# Substitutions in a minibinder against a DUF1840 protein

The target is a DUF1840 domain-containing protein from Pseudomonadota.

Target sequence: MLYKFKSKAAADLIMLEPQGRQILEIIGKTPGSNGIVTAAQIPGAISALEAAVAASEAQPPAQEGKEAEDEDDQGNRAESVKLRQRAAPFIDMLRKSAAEQADVVWGV

Starting binder sequence: SKKIRKEIREFRKVLREAFKDAFERYEPSEVLSQIRFIFNNGIQVFKDFVEENPKVATDKIKKELIEILKEMLEDFLKRASQ

In silico complex, binder last:
Amino acid sequence: MLYKFKSKAAADLIMLEPQGRQILEIIGKTPGSNGIVTAAQIPGAISALEAAVAASEAQPPAQEGKEAEDEDDQGNRAESVKLRQRAAPFIDMLRKSAAEQADVVWGV
Amino acid sequence: SKKIRKEIREFRKVLREAFKDAFERYEPSEVLSQIRFIFNNGIQVFKDFVEENPKVATDKIKKELIEILKEMLEDFLKRASQ
């Protein structure tokens, strides 16, 4: 299943289901066959995506006690770069849509 | 498997629709940048597909996905020349 996001203000944006699900969950939408981010909801959606990207790029310091720092953390850096790369074109679509007071829709 | 072939067919369909829609919506002076955006998006989807499906992302499947991208570019060039 592919997601196709549409807006009057931007070209269509295509994602595979896992990546589209991740994006929709971050902005507080239920992943499903169709839906909408209204123009009014866009500022909150952008903020949520930027916060998630920032969180993914932060080291995971949450564990009590010290973790060994010598361990390879290539996987953590690769995943944080992936979220930024996936979010960037969607954020671009959201910004363009907000500027024209357009909704972002999928499944229609 | 059947799911993979269905996803490849869906990818071809939605990518073709995105290209066609861009040609209908944008003036000639702007359509190139929109096609570039859609093509780069298609490349990202191809990369994600390979990462999500390592067991089935054989050389044959990768070639099929590349041919989809080539078809879209060839269609763009044909439209731009007419």
């Amino acid at each position: 299943m592919l997601y196709k996001f549409k807006s009057k203000a931007a070209a269509d944006l295509i994602m595979l289901e896992p990546q589209g699900r991740q994006i929709l969950e971050i902005i507080g939408k239920t992943p499903g066959s169709n839906g909408i981010v209204t123009a009014a909801q866009i500022p909150g959606a952008i903020s949520a995506l930027e916060a998630a990207v920032a969180a993914s790029e932060a080291q995971p310091p949450a564990q009590e006690g010290k973790e060994a720092e010598d361990e390879d953390d290539q996987g953590n850096r690769a995943e944080s770069v992936k979220l930024r790369q996936r979010a960037a074109p969607f954020i671009d679509m959201l910004r363009k849509s907000a500027a024209e007071q357009a909704d972002v829709v999928w499944g229609v | 498997s059947k799911k993979i072939r269905k996803e490849i067919r869906e990818f071809r369909k939605v990518l073709r629709e995105a290209f066609k829609d861009a040609f209908e919506r944008y003036e000639p002076s702007e359509v190139l940048s929109q096609i570039r955006f859609i093509f780069n998006n298609g490349i990202q989807v191809f990369k994600d597909f390979v990462e999500e499906n390592p067991k089935v992302a054989t050389d044959k499947i990768k070639k099929e996905l590349i041919e989809i991208l080539k078809e879209m570019l060839e269609d763009f060039l044909k439209r731009a020349s007419q």

All structures and outcomes here are computed, with a score of the predicted interface standing in for experiment.

## Phe76Tyr

Phe76Tyr is level by the score with the starting design, which remains the baseline. The substitution adds a hydroxyl to a ring on binder helix 3. Neither ring makes lasting contact with the target in this pose, which may explain the indifference.

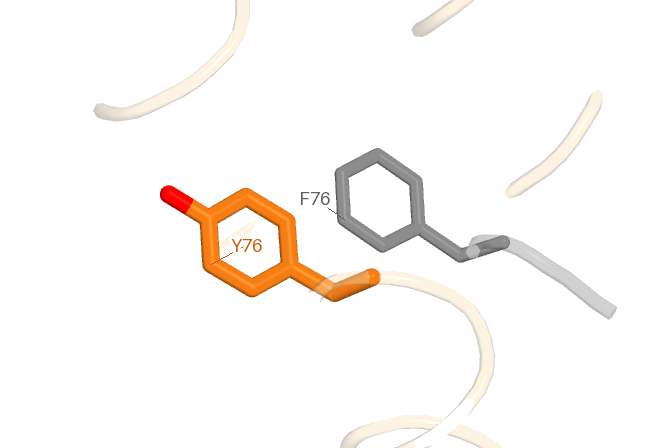
Phe76Tyr, with the old side chain gray and the new one orange; target residues, blue in other close-ups, are too distant to appear. In every panel, a dashed line is a polar contact in that particular model; some don't hold up in repeat predictions, and the text doesn't count them.

## Val14Tyr

By the score, Val14Tyr is inferior to the baseline. On helix 1, valine rests against target Ile14. Tyrosine keeps that partner and also reaches target Leu2 and Lys4. Touching more residues is no guarantee of a better fit, and the ring may be too bulky here.

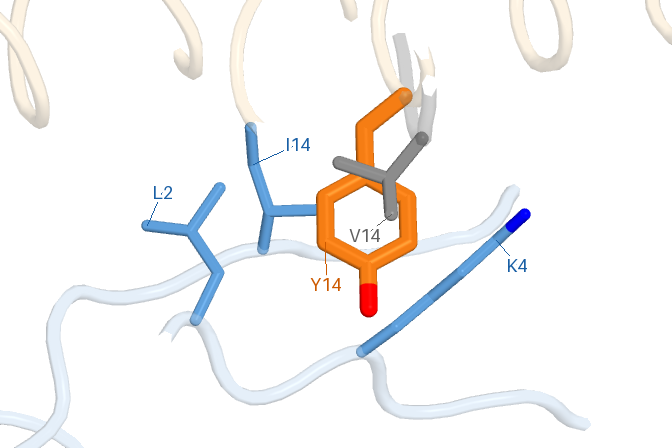
Val14Tyr with target Leu2, Lys4 and Ile14.

## Phe11Tyr + Arg25Ser

The helix 1 variant Phe11Tyr + Arg25Ser scores as inferior. Phe11 only grazes target Leu2, whereas tyrosine lies against target Ile14. Arg25 donates hydrogen bonds to the backbone of target loop residues Ser7, Lys8 and Ala10, and the much shorter serine loses them. That loss is a plausible cause, although the two effects are not separated.

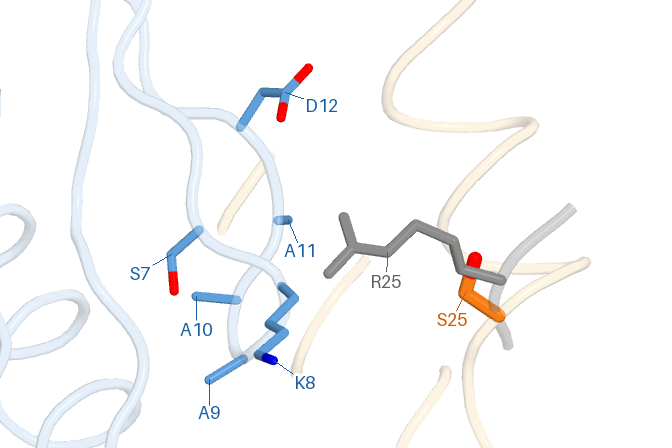
Arg25Ser beside target residues Ser7 through Asp12.

## Ala18Arg + Asn41Asp

Ala18Arg + Asn41Asp is far inferior by the score. In the baseline, Ala18 on helix 1 touches target Asp12, while Asn41 on helix 2 sits against target Leu13 and Ile14 and hydrogen-bonds to the latter's backbone. The variant cannot be placed reliably, so its contacts are unknown. Arginine may crowd the site, and aspartate lacks asparagine's donor group.

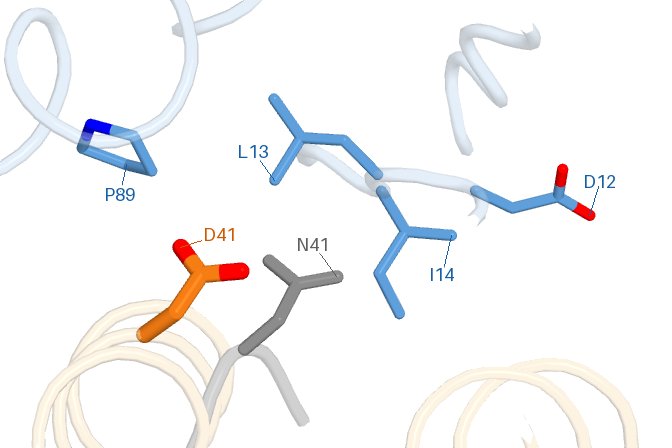
Asn41Asp with target Asp12, Leu13, Ile14 and Pro89.

## Asp21Lys + Asn41Phe

The score rates Asp21Lys + Asn41Phe far inferior, and the pose is again uncertain. Asp21 on helix 1 lies near the like charge of target Asp12, so lysine could in principle relieve a repulsion. Phenylalanine, however, cannot make the side-chain hydrogen bond of Asn41, and this may outweigh any benefit.

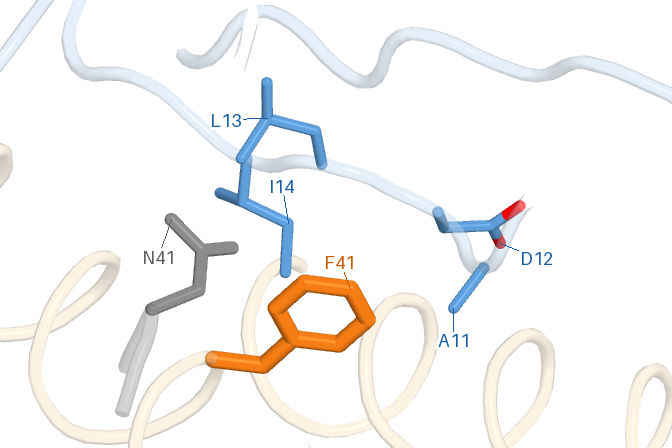
Asn41Phe, laid onto the baseline's pose, with target Ala11 through Ile14.

## Glu17Arg + Phe37Tyr

With Glu17Arg + Phe37Tyr, the design is inferior by the score. On helix 1, the salt bridge from Glu17 to target Lys4 becomes a meeting of positive charges. On helix 2, Phe37 nestles among target Ala11, Leu13 and Pro89, but tyrosine trades this nonpolar packing for a hydrogen bond to target Asp92. Either change could be costly.

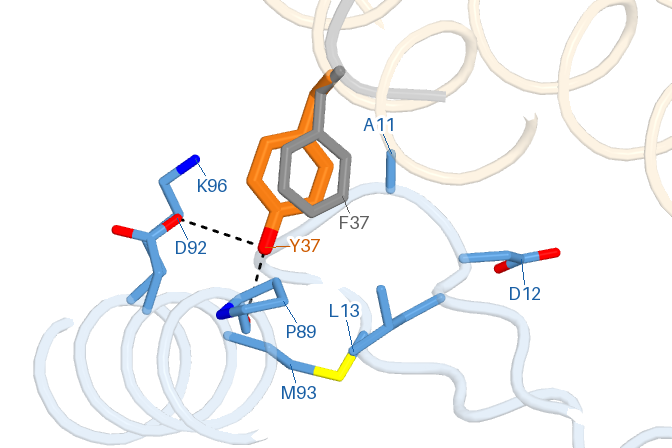
Phe37Tyr among target residues including Ala11, Leu13, Pro89 and Asp92.

## Asn41Trp + Asp48Leu

Asn41Trp + Asp48Leu scores as inferior by a wide margin, with no dependable pose. In the baseline, Asp48 on helix 2 touches target Leu16 and Gln19 and forms a salt bridge with target Arg86. Leucine cannot pair with that charge, and tryptophan puts a large ring where a small amide meets the target strand. Their shares of the decline are unknown.

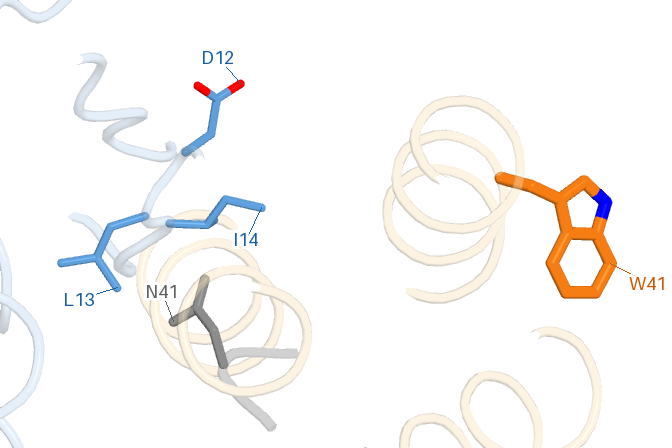
Asn41Trp, superimposed on the baseline's pose, with target Asp12, Leu13 and Ile14.

## Arg25Val

On its own, Arg25Val is inferior by the score. Like serine earlier, valine loses the hydrogen bonds to the backbone of target Ser7, Lys8 and Ala10. Both results suggest that reaching this loop takes a long side chain with donors at its tip.

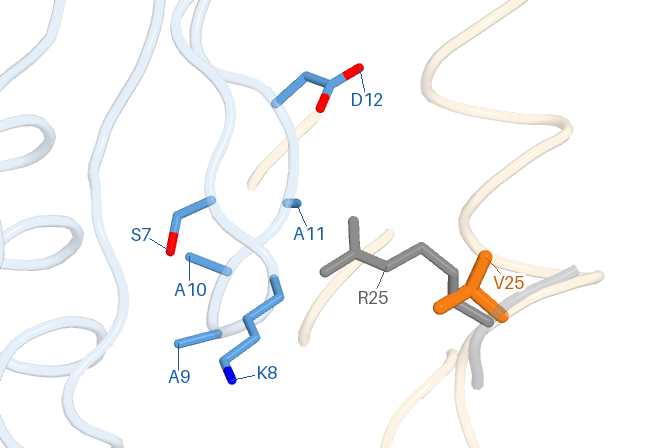
Arg25Val beside the target stretch from Ser7 to Asp12.

## Val14Phe

The score finds Val14Phe inferior. The ring keeps valine's contact with target Ile14 and adds target Asp12 and Leu13, while binder Phe11 also comes to rest on target Ile14. Since both aromatic replacements fall short, bulk is a likelier problem than tyrosine's hydroxyl.

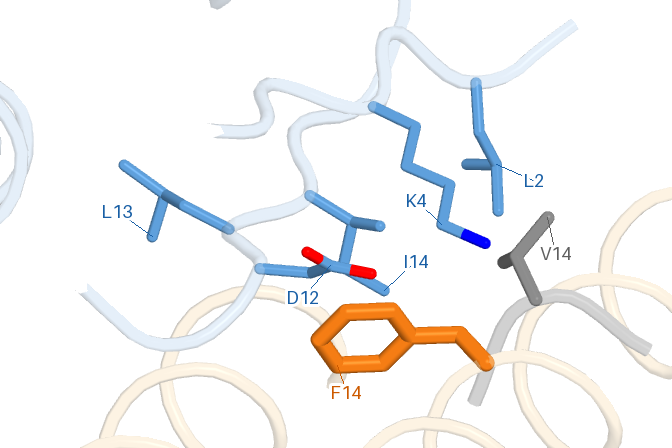
Val14Phe with target Leu2, Lys4, Asp12, Leu13 and Ile14.

## Glu52Lys

Glu52Lys is far inferior to the baseline by the score. On helix 2, glutamate leans on target Pro18 and hydrogen-bonds to target Gln19. Lysine holds neither contact, and binder Glu7 also loses its hydrogen bond to the backbone of target Met1. A positive charge may be unwelcome because this part of the helix faces target Lys82 and Arg86.

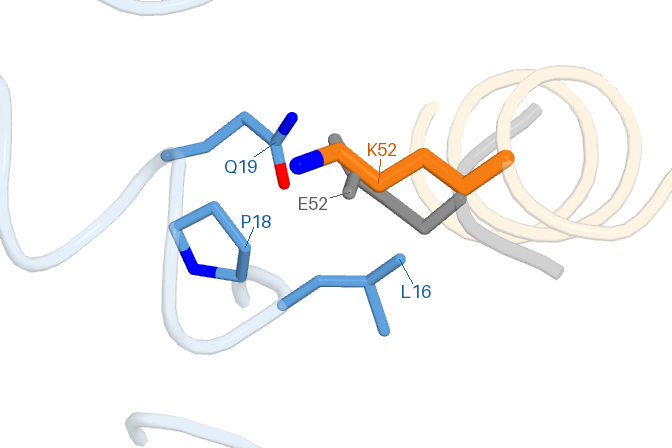
Glu52Lys with target Leu16, Pro18 and Gln19.

## Phe11Leu

Phe11Leu is superior by the score and becomes the baseline. Where phenylalanine only brushes target Leu2, leucine settles against it, and binder Val14 now reaches it too. The smaller aliphatic side chain probably lets helix 1 fit more closely. The gain comes despite the loss of the bond from binder Glu7 to target Met1.

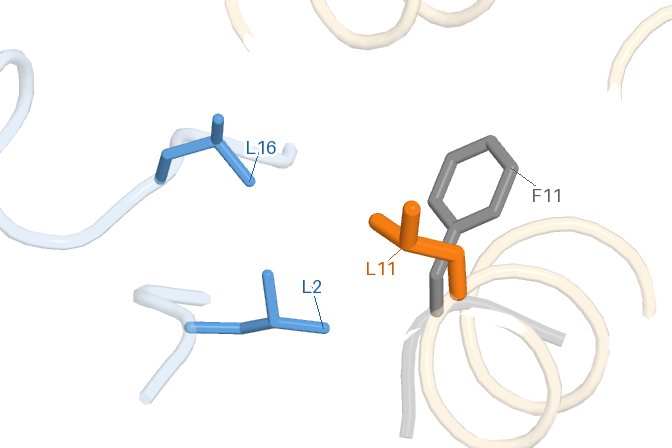
Phe11Leu with target Leu2 and Leu16.

## Ile61Ala

Against the new baseline, Ile61Ala scores as inferior. Neither residue at this helix 3 position steadily touches the target, yet binder Leu11 loses target Leu2, while binder Glu51 gains packing against target Lys82. The effect seems indirect, perhaps because isoleucine helps hold the binder's helices in place.

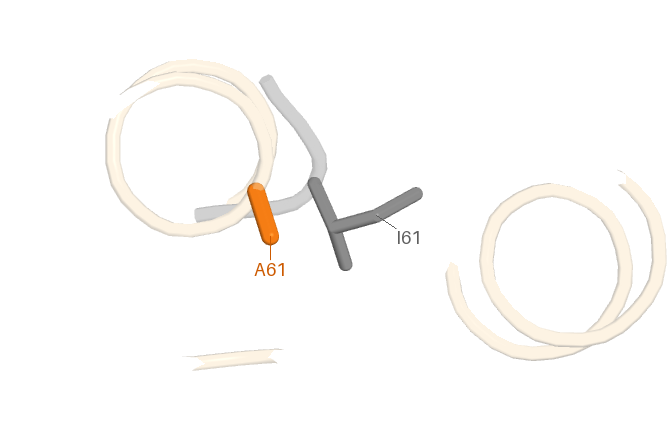
Ile61Ala, with no target residue near enough to show.

## Glu52Met + Phe76Tyr

Glu52Met + Phe76Tyr is comparable to the baseline by the score and is not kept. Methionine exchanges the hydrogen bond to target Gln19 for nonpolar contact with target Leu16 and Pro18, and binder Asp48 loses its hold on that leucine. Position 76 remains out of contact. The hydrogen bond thus looks replaceable, which supports charge as part of lysine's problem at position 52.

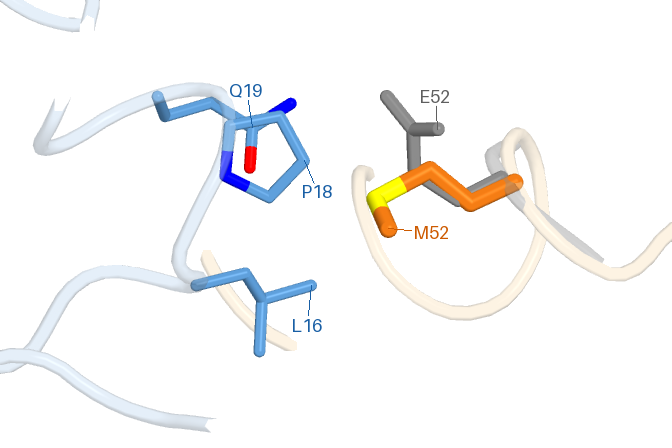
Glu52Met with target Leu16, Pro18 and Gln19.

## Glu17Asp + Val45Thr

By the score, Glu17Asp + Val45Thr is inferior. Aspartate keeps the charge but is one carbon shorter, and the salt bridge to target Lys4 disappears. On helix 2, Val45 spans target Ile14 and Leu16, whereas the similarly shaped but polar threonine retains only the first. Lost reach, added polarity or both may be responsible.

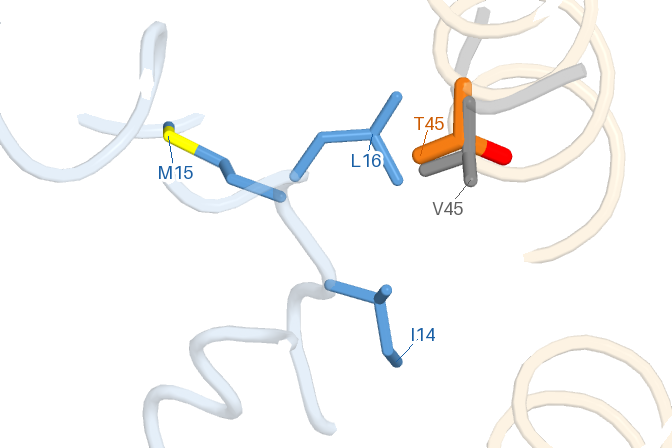
Val45Thr with target Ile14, Met15 and Leu16.

## Pro28Ser + Glu74Lys

Pro28Ser + Glu74Lys is superior by the score, and both substitutions join Phe11Leu in the baseline. Neither position, 28 in a loop or 74 on helix 3, has a stable target contact before or after, but the pose shifts. Binder Met72 now meets target Asp12 and Ile14, and binder Phe76 meets target Ala11, while binder Glu10, Leu11 and Val14 leave target Leu2. A freer loop or altered surface charge might bring helix 3 into play, though the contacts do not reveal the cause.

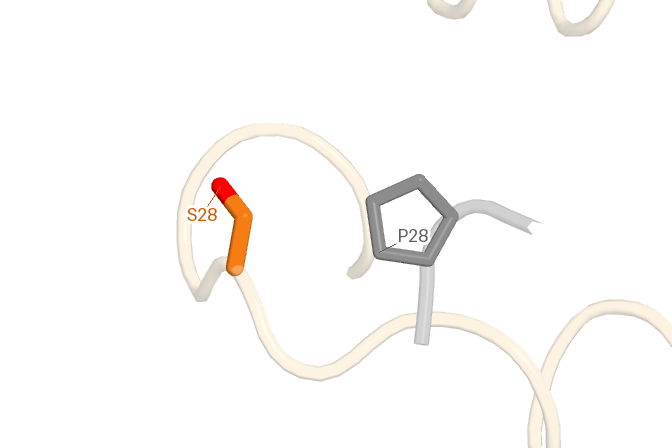
Pro28Ser, with the previous binder laid onto the new pose and no target residue close enough to draw.

## Asn41Leu

The single substitution Asn41Leu scores as far inferior. Leucine still lies against target Leu13 and Ile14 but cannot hydrogen-bond to the backbone. Among other changes, binder Gln34 and Ile38 lose target Ala11, and binder Asp75 approaches the like charge of target Asp12. Because leucine is close to asparagine in size, the amide's hydrogen bonding appears to be what matters, consistent with all three earlier variants at this position.

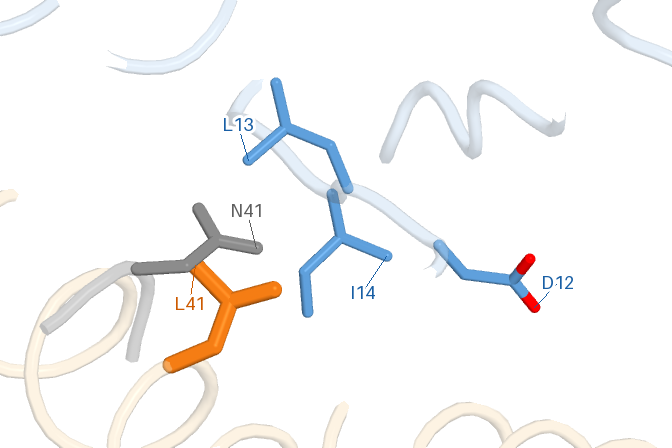
Asn41Leu with target Asp12, Leu13 and Ile14.

## Ile38Phe + Gln44Asp

Ile38Phe + Gln44Asp, both on helix 2, is inferior by the score. Phenylalanine keeps isoleucine's contact with target Ala11. Gln44 hardly reaches target Gln85, whereas aspartate gains a salt bridge and a backbone hydrogen bond with target Arg86. Other contacts appear too, but binder Gln34, Asn41 and Val45 lose target Ala11, Leu13 and Leu16, respectively. Disturbing these central contacts may cost more than the new ones return.

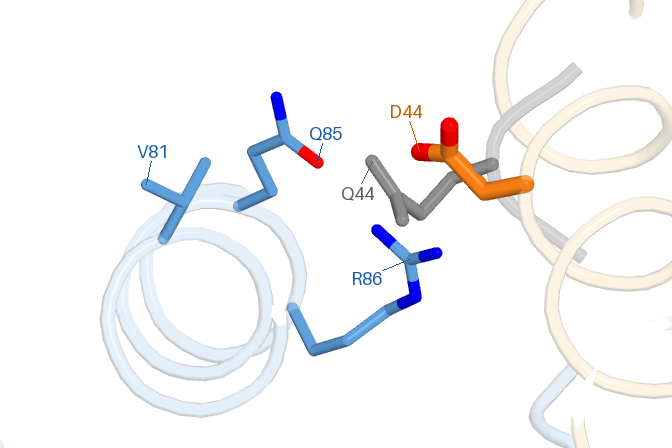
Gln44Asp with target Val81, Gln85 and Arg86.

## The resulting design

The best design carries Phe11Leu + Pro28Ser + Glu74Lys. It is far superior to the start by the score, and its interface is predicted with confidence.

Final binder sequence: SKKIRKEIRELRKVLREAFKDAFERYESSEVLSQIRFIFNNGIQVFKDFVEENPKVATDKIKKELIEILKEMLKDFLKRASQ

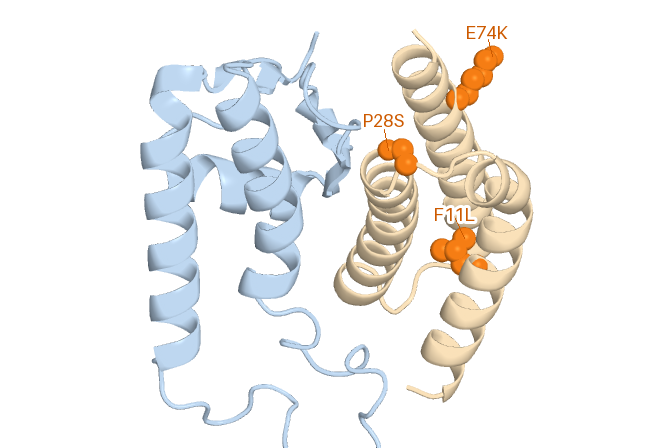
The final complex, with the target pale blue, the binder pale orange and the substituted side chains as orange spheres.

## What this target wants from a binder

The predictions favor helix 2 lying along the target strand from Leu13 to Leu16, with a small amide, Asn41, bonding to its backbone. Nonpolar side chains surround this anchor: Phe37 on target Leu13 and Pro89, Ile38 on target Ala11, Val45 on target Ile14 and Leu16, and Phe49 on target Leu16. Acidic Asp48 and Glu52 engage target Arg86 and Gln19, respectively, although methionine appears tolerated at 52.

The target loop around Ser7 and Ala10 favors a long hydrogen-bond donor, supplied by binder Arg25 at the start and Arg79 in the final pose. That pose also uses binder Gln34 to bond to the backbone of target Ala11, and nonpolar Met72 and Phe76 for packing.

The predictions disfavor replacing binder Asn41, placing lysine at 52 or trimming Ile61 to alanine. In the starting pose, they also prefer compact aliphatic side chains to aromatic rings at binder positions 11 and 14.